Q: Two sequences first. The target is a bacterial MaoC family dehydratase, possibly just one domain of it: MGTYEDGLKMIGAKSEVRFSESEINWPMIKYYCALVEDANPSYWDGDFARERWGSIIAPPGMLQVWMSRIQWKPGGITPAASLADSIPLPGDTLINVSTEAEFLRPMRIGDQLNVVDEIAAISPEKTTRLGTGHFVTTVATYRNQRGEVVARNTNQLFRFTKNQPSSDGAAGKEA
The binder is a nanobody, a single antibody domain of 112 residues: EVQLVESGGGLVQAGGSLRLSCVASGIDVSKELLAWYRQPPGNERDWVATIFKELIYYADSVKGRFTVSRDNAKNTLYLQMNSLEPEDTATYYCWDNRYDIWGQGTLVTVSS

In silico complex, binder last:
């Protein structure tokens, strides 16, 4: 917990690099595509994919399949916290409001992905139906083992204190 | 501030060896994903190798001849280049993934 001015100092801060738990692999691509019934030959047909892309590629929608943490391993659960959780701002509640994804390069079988998260912006104080706080924009940059950017996710989060009934009557009217 | 400074480049005969160094400041090389790239004269920058903890990846053109290592106490990344060929002539750069920063480069010239 901290002040808005403390939080502004975090703009430009970057997370440590986090690697995907596994390389991109065809068995997981096939299971995913079968589940969602995606027949695209880029995911199924090695000859077609090689001619078009140089290899079988993964659907863009699988980005978070590769980047999901394996939380339980022998020895127990490893806690995880996001970079946005660490920002010293007023408010004890943090929610994700929106995510926009940009896909720049194909994800190929054999790639080992990594991600670095960055705090890109912090809004002045805003009051919403949920509470009073600050919008935080983060950008996650996903790269392959060659350092090429394959995707970016821009996330908007809201760090806030829930609206409280006020003895001074400061609550805004609902439309 | 984060800085990367390469050194160890020079002129070497084909078949020879060189070791390049990349001294880092403002980051901990043991926690970073670091890479070597090279830019041959008149060509685009090519990826050479990546290291992150125990994970090491090499470009096919250098596999078996080049070895990446680091010395955590000196905060230094190394590229050991053996069996050098004229095609290895390039300016070699180190790069930090997290901050997307480059060193100034060190020139390697391999003569036949």
């Amino acid at each position: 917990m901290g002040t808005y001015e403390d939080g502004l100092k975090m703009i430009g801060a970057k997370s440590e690099v986090r690697f995907s738990e596994s390389e991109i692999n065809w068995p997981m691509i096939k299971y995913y595509c079968a589940l969602v019934e995606d027949a695209n030959p880029s995911y199924w047909d090695g000859d077609f994919a090689r001619e078009r892309w140089g290899s079988i590629i993964a659907p863009p929608g699988m980005l978070q399949v590769w980047m999901s943490r394996i939380q339980w391993k022998p020895g127990g659960i490893t806690p995880a916290a996001s970079l946005a959780d660490s920002i010293p701002l007023p408010g004890d509640t943090l929610i994700n409001v929106s995510t926009e994804a940009e896909f720049l390069r194909p994800m190929r079988i054999g790639d080992q992905l990594n991600v670095v998260d960055e705090i890109a912006a912090i809004s002045p104080e805003k009051t919403t139906r949920l509470g009073t706080g600050h919008f935080v924009t983060t950008v996650a940059t996903y790269r392959n083992q060659r350092g090429e950017v394959v995707a970016r996710n821009t996330n908007q989060l809201f760090r806030f204190t829930k609206n409280q009934p006020s003895s001074d009557g400061a609550a805004g009217k609902e439309a | 501030e984060v800085q990367l400074v390469e050194s160890g480049g020079g002129l070497v005969q084909a078949g020879g060896s060189l070791r390049l160094s990349c001294v880092a400041s403002g980051i901990d090389v043991s926690k970073e994903l670091l890479a070597w790239y090279r830019q041959p004269p008149g060509n685009e920058r090519d990826w050479v190798a990546t290291i992150f903890k125990e994970l090491i990846y090499y470009a096919d053109s250098v596999k078996g001849r080049f070895t990446v290592s680091r010395d955590n106490a000196k905060n230094t990344l190394y590229l050991q280049m053996n069996s050098l060929e004229p095609e290895d002539t390039a300016t070699y750069y180190c790069w930090d993934n997290r901050y997307d920063i480059w060193g100034q480069g060190t020139l390697v010239t391999v003569s036949s």
Where do they meet?

A: On the target, the site combines loop residues Lys14 to Val17, Phe19, Glu23 and Gln112, strand residues Asn114, Val116 and Arg143, and the loop from Asn144 to Gly147. The nanobody reaches it with all three of its binding loops (CDRs) and with framework residues Tyr37 and Trp47, which meet the target's Arg146. Numbers simply count along each chain, not by an antibody scheme. The structures are computer models, and every effect on binding described here is a computational estimate drawn from them, not yet tested by experiment.

Q: Start in CDR3, with Arg98→Ser. The arginine lies along the target's Lys14, Ser15, Glu16 and Val116, and its own backbone hydrogen-bonds to Lys14. What does serine do?

A: The variant is expected to be a much weaker binder, so the starting design remains the incumbent. No reliable placement of the serine version emerges, so there are no new contacts to read. A likely reason is that serine is too short, and lacks the positive charge, to replace arginine beside Glu16.

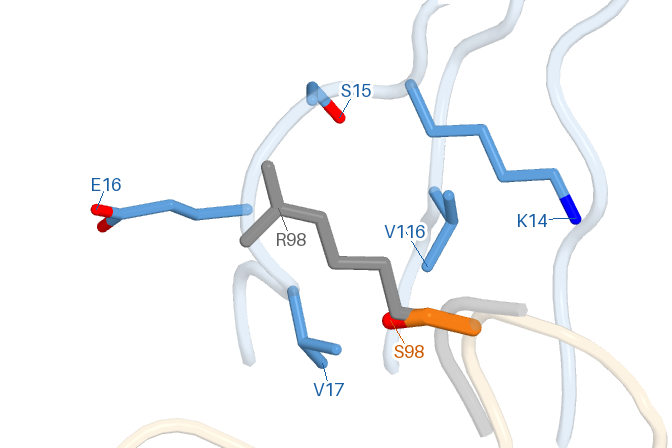
Arg98→Ser, with the old side chain in gray, the new one in orange, and target residues including Lys14, Glu16 and Val116 in blue. Dashes in these pictures mark polar contacts in a single prediction; the discussion ignores those that don't recur across predictions.

Q: Next door is Asn97→Ser, also in CDR3. The asparagine hydrogen-bonds to the target's Asn114. Is a smaller polar residue enough?

A: This one is expected to be a stronger binder, and it becomes the incumbent. Yet the hydrogen bond to Asn114 is gone, and Ser97 only grazes Val17 and Arg143. Elsewhere, the binder's Phe52 now also touches Val17. Serine's smaller size may let the neighboring surfaces settle better, but the contacts don't fully explain the gain.

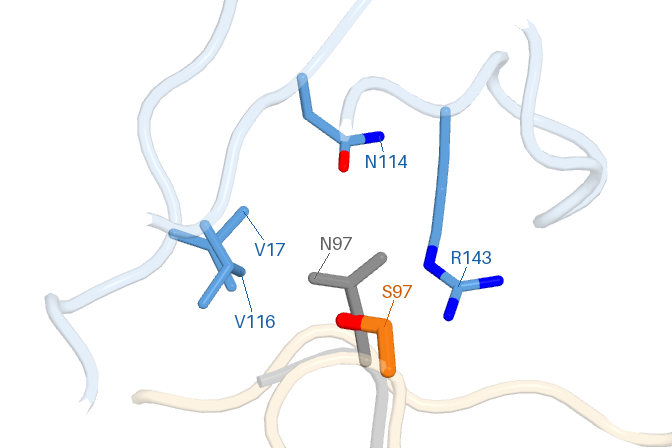
Asn97→Ser, shown with target residues Val17, Asn114, Val116 and Arg143.

Q: With Ser97 in place, take Phe52→Lys in CDR2. The phenylalanine rests against the target's Val17 and Phe19. Could a long, charged chain work there?

A: The prediction is a much weaker binder, and the incumbent stays. The model finds no dependable arrangement for the lysine version. Lysine probably fails because its charge gains nothing from two nonpolar neighbors.

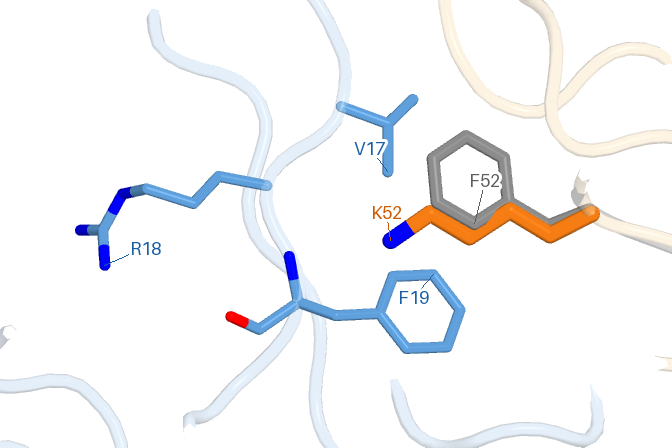
Phe52→Lys, with the variant laid onto the earlier design's pose, near target residues Val17, Arg18 and Phe19.

Q: The next round moves to CDR1: Leu33→Met. The leucine touches the target's Val17, Phe19 and Asn114. Both side chains are nonpolar, so does the swap matter?

A: It does: the methionine version is expected to be a stronger binder and is carried forward as the incumbent. Met33 stays on Val17 and Phe19 and reaches Gln145, while its contact with Asn114 drops out. The binder's Asp100 also loses its salt bridge with Arg143. Methionine's longer nonpolar chain plausibly suits this mixed patch, and the lost salt bridge evidently doesn't cancel the benefit.

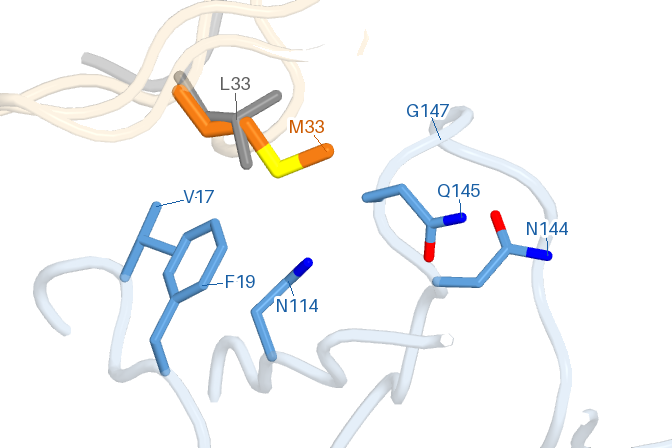
Leu33→Met, among target residues that include Val17, Phe19, Asn114 and Gln145.

Q: That leaves Asp100, in CDR3, only lightly in contact with the target's Arg143. What about Asp100→Tyr?

A: Tyrosine here is expected to make a much weaker binder, so the incumbent is unchanged. The predicted complex loses its definition, leaving no contacts to compare. The bulk of the new ring is a reasonable suspect, since aspartate is far smaller.

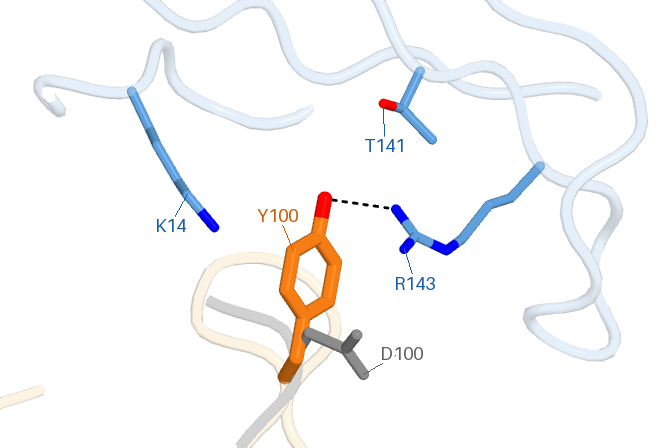
Asp100→Tyr, with target residues Lys14, Thr141 and Arg143.

Q: Back to position 98, now with Arg98→Ile. In the incumbent, the arginine touches Lys14, Ser15, Glu16 and Val116. Its backbone bonds to Lys14 and its side chain hydrogen-bonds to the backbone of Ser15. Can a greasy side chain stand in?

A: Not according to the model, which expects a weaker binder, though the drop is smaller than with serine. The incumbent holds. Ile98 keeps the backbone hydrogen bond to Lys14 and touches Lys14 and Val17, but Ser15, Glu16 and Val116 are lost. The Asp100 salt bridge with Arg143 returns without rescuing the design. Isoleucine can offer neither a side-chain hydrogen bond nor a charge to complement Glu16, which probably costs it.

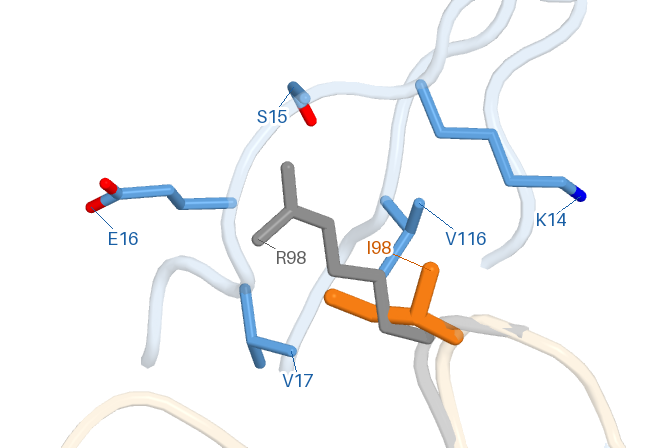
Arg98→Ile, with target residues Lys14, Ser15, Glu16, Val17 and Val116.

Q: In CDR2, Leu55 touches the target's Phe19. The substitution is Leu55→Tyr, which adds an aromatic ring and a hydroxyl. Which way does it go?

A: Up: it is expected to be a stronger binder, and Tyr55 joins Met33 and Ser97 in the incumbent. The tyrosine keeps Phe19 and adds Gln112. Arg98 gives up its side-chain hydrogen bond to the backbone of Ser15. The larger aromatic surface is a likely source of the gain, as it can cover Phe19 and still reach a polar neighbor.

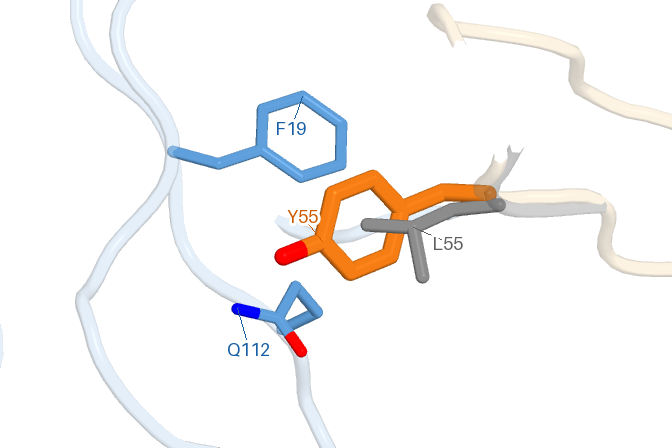
Leu55→Tyr, beside target residues Phe19 and Gln112.

Q: Phe52 still sits on Val17 and Phe19. Try Phe52→Pro, which is nonpolar but small and rigid.

A: A much weaker binder is the expectation, and the incumbent stays. Pro52 touches Phe19 but not Val17. Around it, Met33 loses Gln145 and Tyr55 loses Phe19, while the binder's Tyr57 gains a hydrogen bond to Glu23. Proline probably offers too little surface, and its rigidity may also disturb the loop.

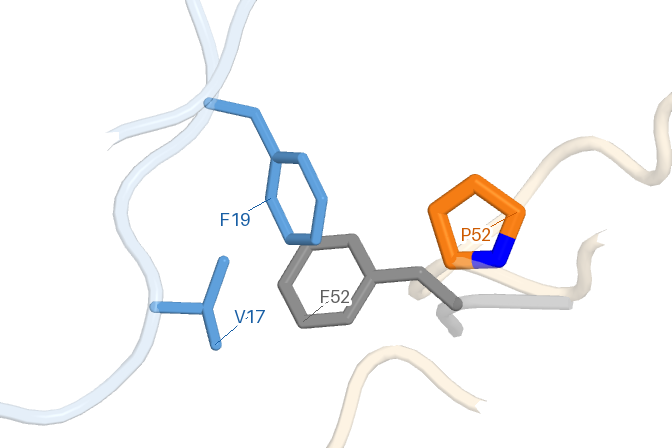
Phe52→Pro, with target residues Val17 and Phe19.

Q: Then Phe52→Met, at the same spot against Val17 and Phe19. It is nonpolar, long and flexible. Does it do any better?

A: It falls less far than proline but is still expected to be a weaker binder than the incumbent, which remains. Met52 touches Phe19 and Gln112 and leaves Val17. Tyr57 again gains a hydrogen bond to Glu23. Against that, Met33 loses Asn114, Tyr55 loses Phe19, and the backbone hydrogen bond from Arg98 to Lys14 disappears. Methionine is greasy enough, so the missing aromatic ring may be what counts.

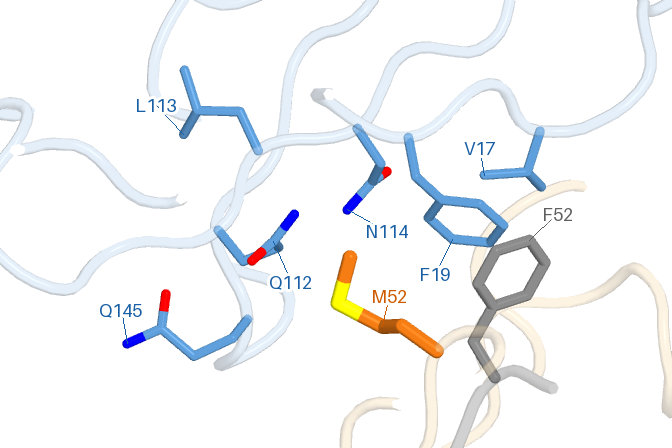
Phe52→Met, among target residues including Val17, Phe19, Gln112 and Asn114.

Q: Asp100→Tyr can be asked again, because the incumbent now carries Tyr55. The aspartate still makes only slight contact with Arg143. Does the new background change the answer?

A: No. The tyrosine version is again expected to be a much weaker binder, and again the model gives no trustworthy pose. The incumbent stands. Bulk remains the simplest explanation, and Tyr55 does nothing visible to relieve it.

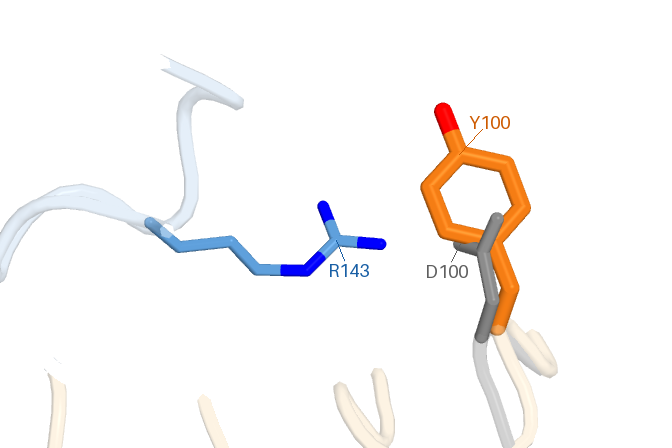
Asp100→Tyr in the design that carries Tyr55, with target residue Arg143.

Q: What of Asp100→Asn? It keeps the size nearly the same but removes the negative charge facing Arg143.

A: Here the prediction is roughly a tie, so the incumbent is kept. Asn100 brushes Arg143 just as lightly as aspartate did. That suggests the charge contributes little in this background, which fits the absence of a salt bridge in the incumbent.

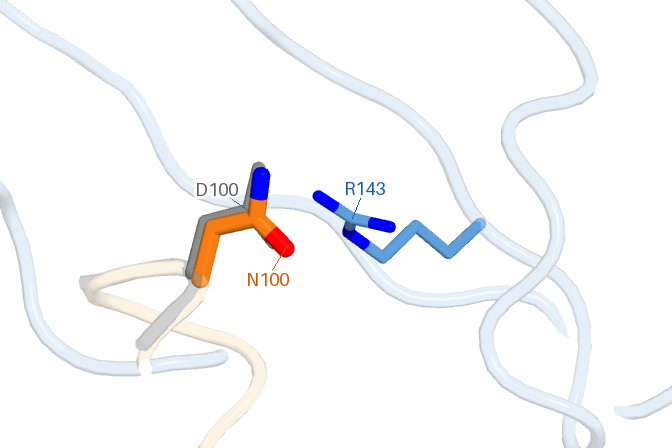
Asp100→Asn, with target residue Arg143.

Q: Now Tyr57→His, in CDR2. The tyrosine hydrogen-bonds to the target's Gln112 and lies against both Gln112 and Gln145. Histidine is also a ring that can hydrogen-bond.

A: Even so, it is expected to be a much weaker binder, and the incumbent is untouched. His57 holds on to Gln145 but loses Gln112 altogether, both the contact and the hydrogen bond. The smaller ring likely falls short of what tyrosine covers.

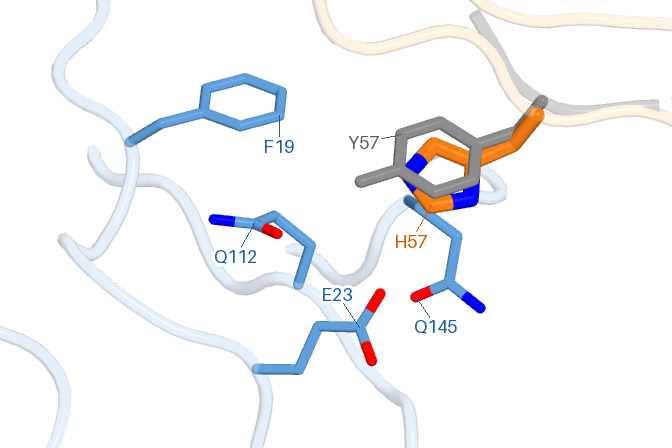
Tyr57→His, with target residues Phe19, Glu23, Gln112 and Gln145.

Q: Phe52→Ile returns to the residue on Val17 and Phe19. Isoleucine is nonpolar and branched, but has no ring. Is that sufficient?

A: The model says no: a weaker binder is expected, though not a collapse, and the incumbent stays. Ile52 touches Phe19 and Gln145 but not Val17, and Met33 loses Phe19. Two gains appear, as Lys53 of the binder reaches Phe19 and the Arg98 side chain hydrogen-bonds to the backbone of Ser15, but they don't make up the difference. As with methionine, the loss of the broad aromatic face is a plausible cause.

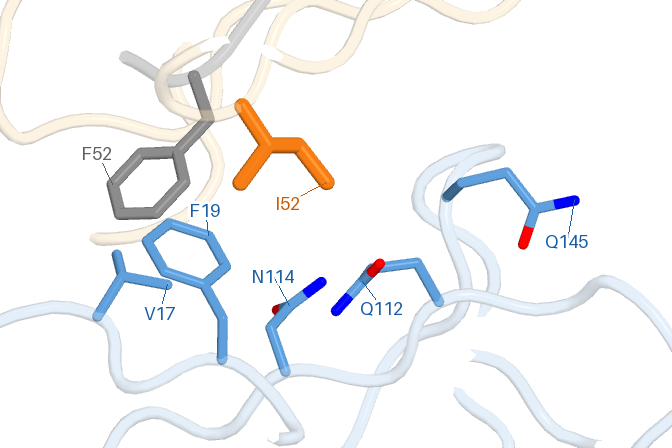
Phe52→Ile, among target residues including Val17, Phe19 and Gln145.

Q: And Phe52→Asn, which trades the ring for a small polar group near Val17 and Phe19?

A: That is expected to be a much weaker binder, leaving the incumbent in place. Asn52 still touches Phe19 and picks up a hydrogen bond to Gln112. However, Val17 is lost, Met33 gives up both Val17 and Gln145, and Tyr55 gives up Phe19. One new polar contact probably can't repay so much lost nonpolar surface.

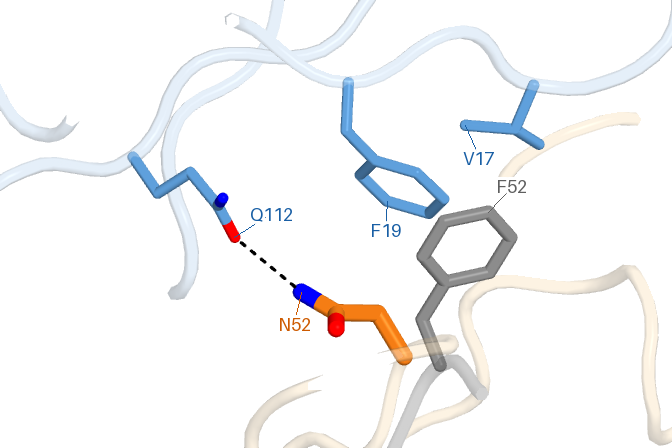
Phe52→Asn, with target residues Val17, Phe19 and Gln112.

Q: Thr50, also in CDR2, hydrogen-bonds through its side chain to the backbone of the target's Gln145. What happens with Thr50→Arg?

A: The arginine version is expected to be a much weaker binder, so the incumbent carries on. The model cannot place it with any confidence. Arginine is far larger than threonine and charged, so crowding is the likely problem.

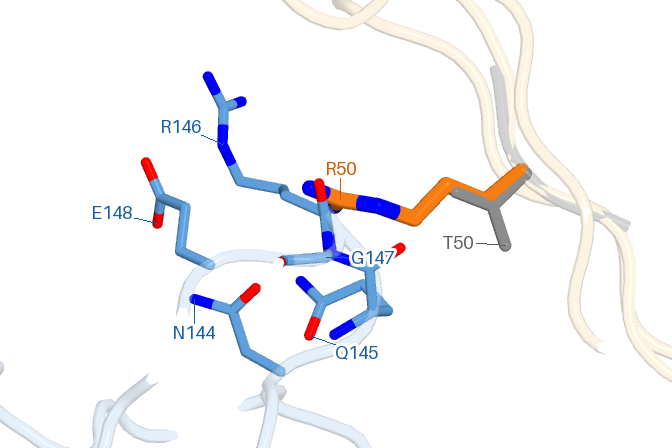
Thr50→Arg, with the variant laid onto the earlier design's pose, near target residues Asn144 to Glu148.

Q: Consider Arg98→Gln. The arginine now touches Lys14, Glu16 and Val116, with its backbone bonded to Lys14. Glutamine is long and polar, but neutral.

A: It comes closer in character, yet it is still expected to be a weaker binder, and the incumbent remains. Gln98 retains the backbone hydrogen bond to Lys14, touches Ser15 and Glu16, and hydrogen-bonds through its side chain to the backbone of Ser15. It no longer lies against Lys14 or Val116, and Tyr99 also leaves Lys14. Since polarity and some length are preserved, the lost positive charge near Glu16 may matter.

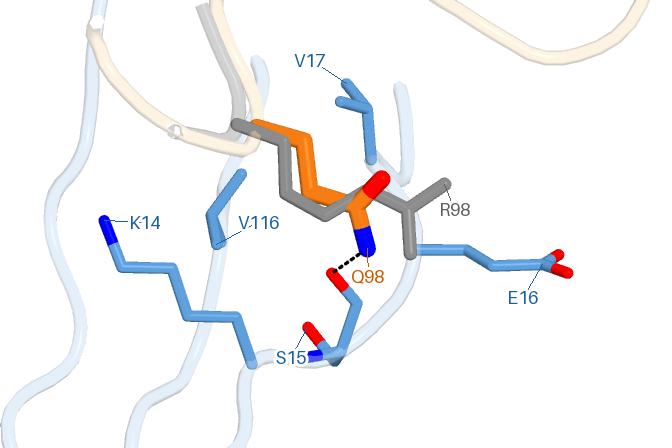
Arg98→Gln, with target residues Lys14, Ser15, Glu16, Val17 and Val116.

Q: And Arg98→Asn, from the same contacts with Lys14, Glu16 and Val116? It is shorter than glutamine and equally neutral.

A: A much weaker binder is expected, and the incumbent is kept. As with serine, no convincing pose results. Asparagine lacks both the reach and the charge of arginine, which probably explains the larger fall.

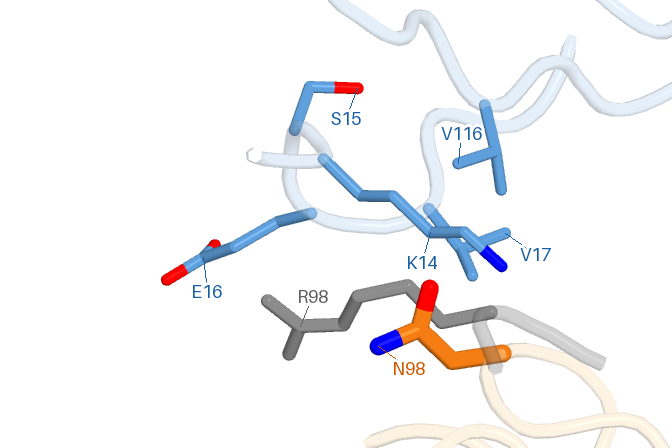
Arg98→Asn, with target residues Lys14, Ser15, Glu16, Val17 and Val116.

Q: No further substitution follows, so which design stands as the overall best?

A: The incumbent with Leu33→Met, Leu55→Tyr and Asn97→Ser. It is expected to be a far stronger binder than the starting design, and its modelled interface is well defined. Its sequence: EVQLVESGGGLVQAGGSLRLSCVASGIDVSKEMLAWYRQPPGNERDWVATIFKEYIYYADSVKGRFTVSRDNAKNTLYLQMNSLEPEDTATYYCWDSRYDIWGQGTLVTVSS

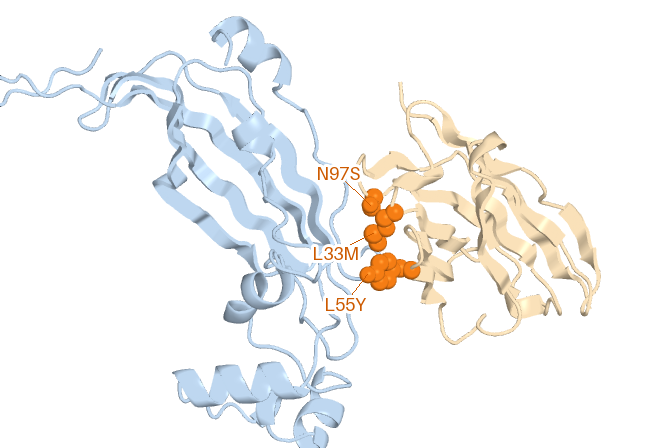
The whole final complex, with the target in pale blue, the binder in pale orange, and the changed side chains Met33, Tyr55 and Ser97 as orange spheres.

Q: What, then, does this target want from a binder?

A: The predictions favor a nonpolar, largely aromatic surface over the target's Val17 and Phe19. Position 52 is the clearest case: phenylalanine outranks every replacement tried, with methionine and isoleucine losing less than lysine, proline or asparagine. Beside it, methionine is favored over leucine at 33, and tyrosine over leucine at 55, where it also reaches Gln112.

Position 98 favors arginine, long and positively charged, along Lys14, Glu16 and Val116. Serine, asparagine, isoleucine and glutamine all fall short. Each removes the charge, but each also changes size or shape, so the charge alone isn't proven to be the cause.

Tyrosine is favored at 57, where it serves Gln112 and Gln145, and histidine is a poor substitute. Threonine at 50 suits the backbone of Gln145, and arginine there looks harmful. At 100, a small residue is preferred: aspartate and asparagine are about equal, while tyrosine is strongly disfavored. Serine is favored over asparagine at 97 despite losing a hydrogen bond, a reminder that counting contacts doesn't always predict the ranking.

The predictions therefore advise against polar, charged or undersized side chains at 52, neutral ones at 98, and added bulk at 50 or 100. Tyr37, Trp47, Trp95 and Tyr99 also line the modelled interface, but none was varied, so their importance remains open.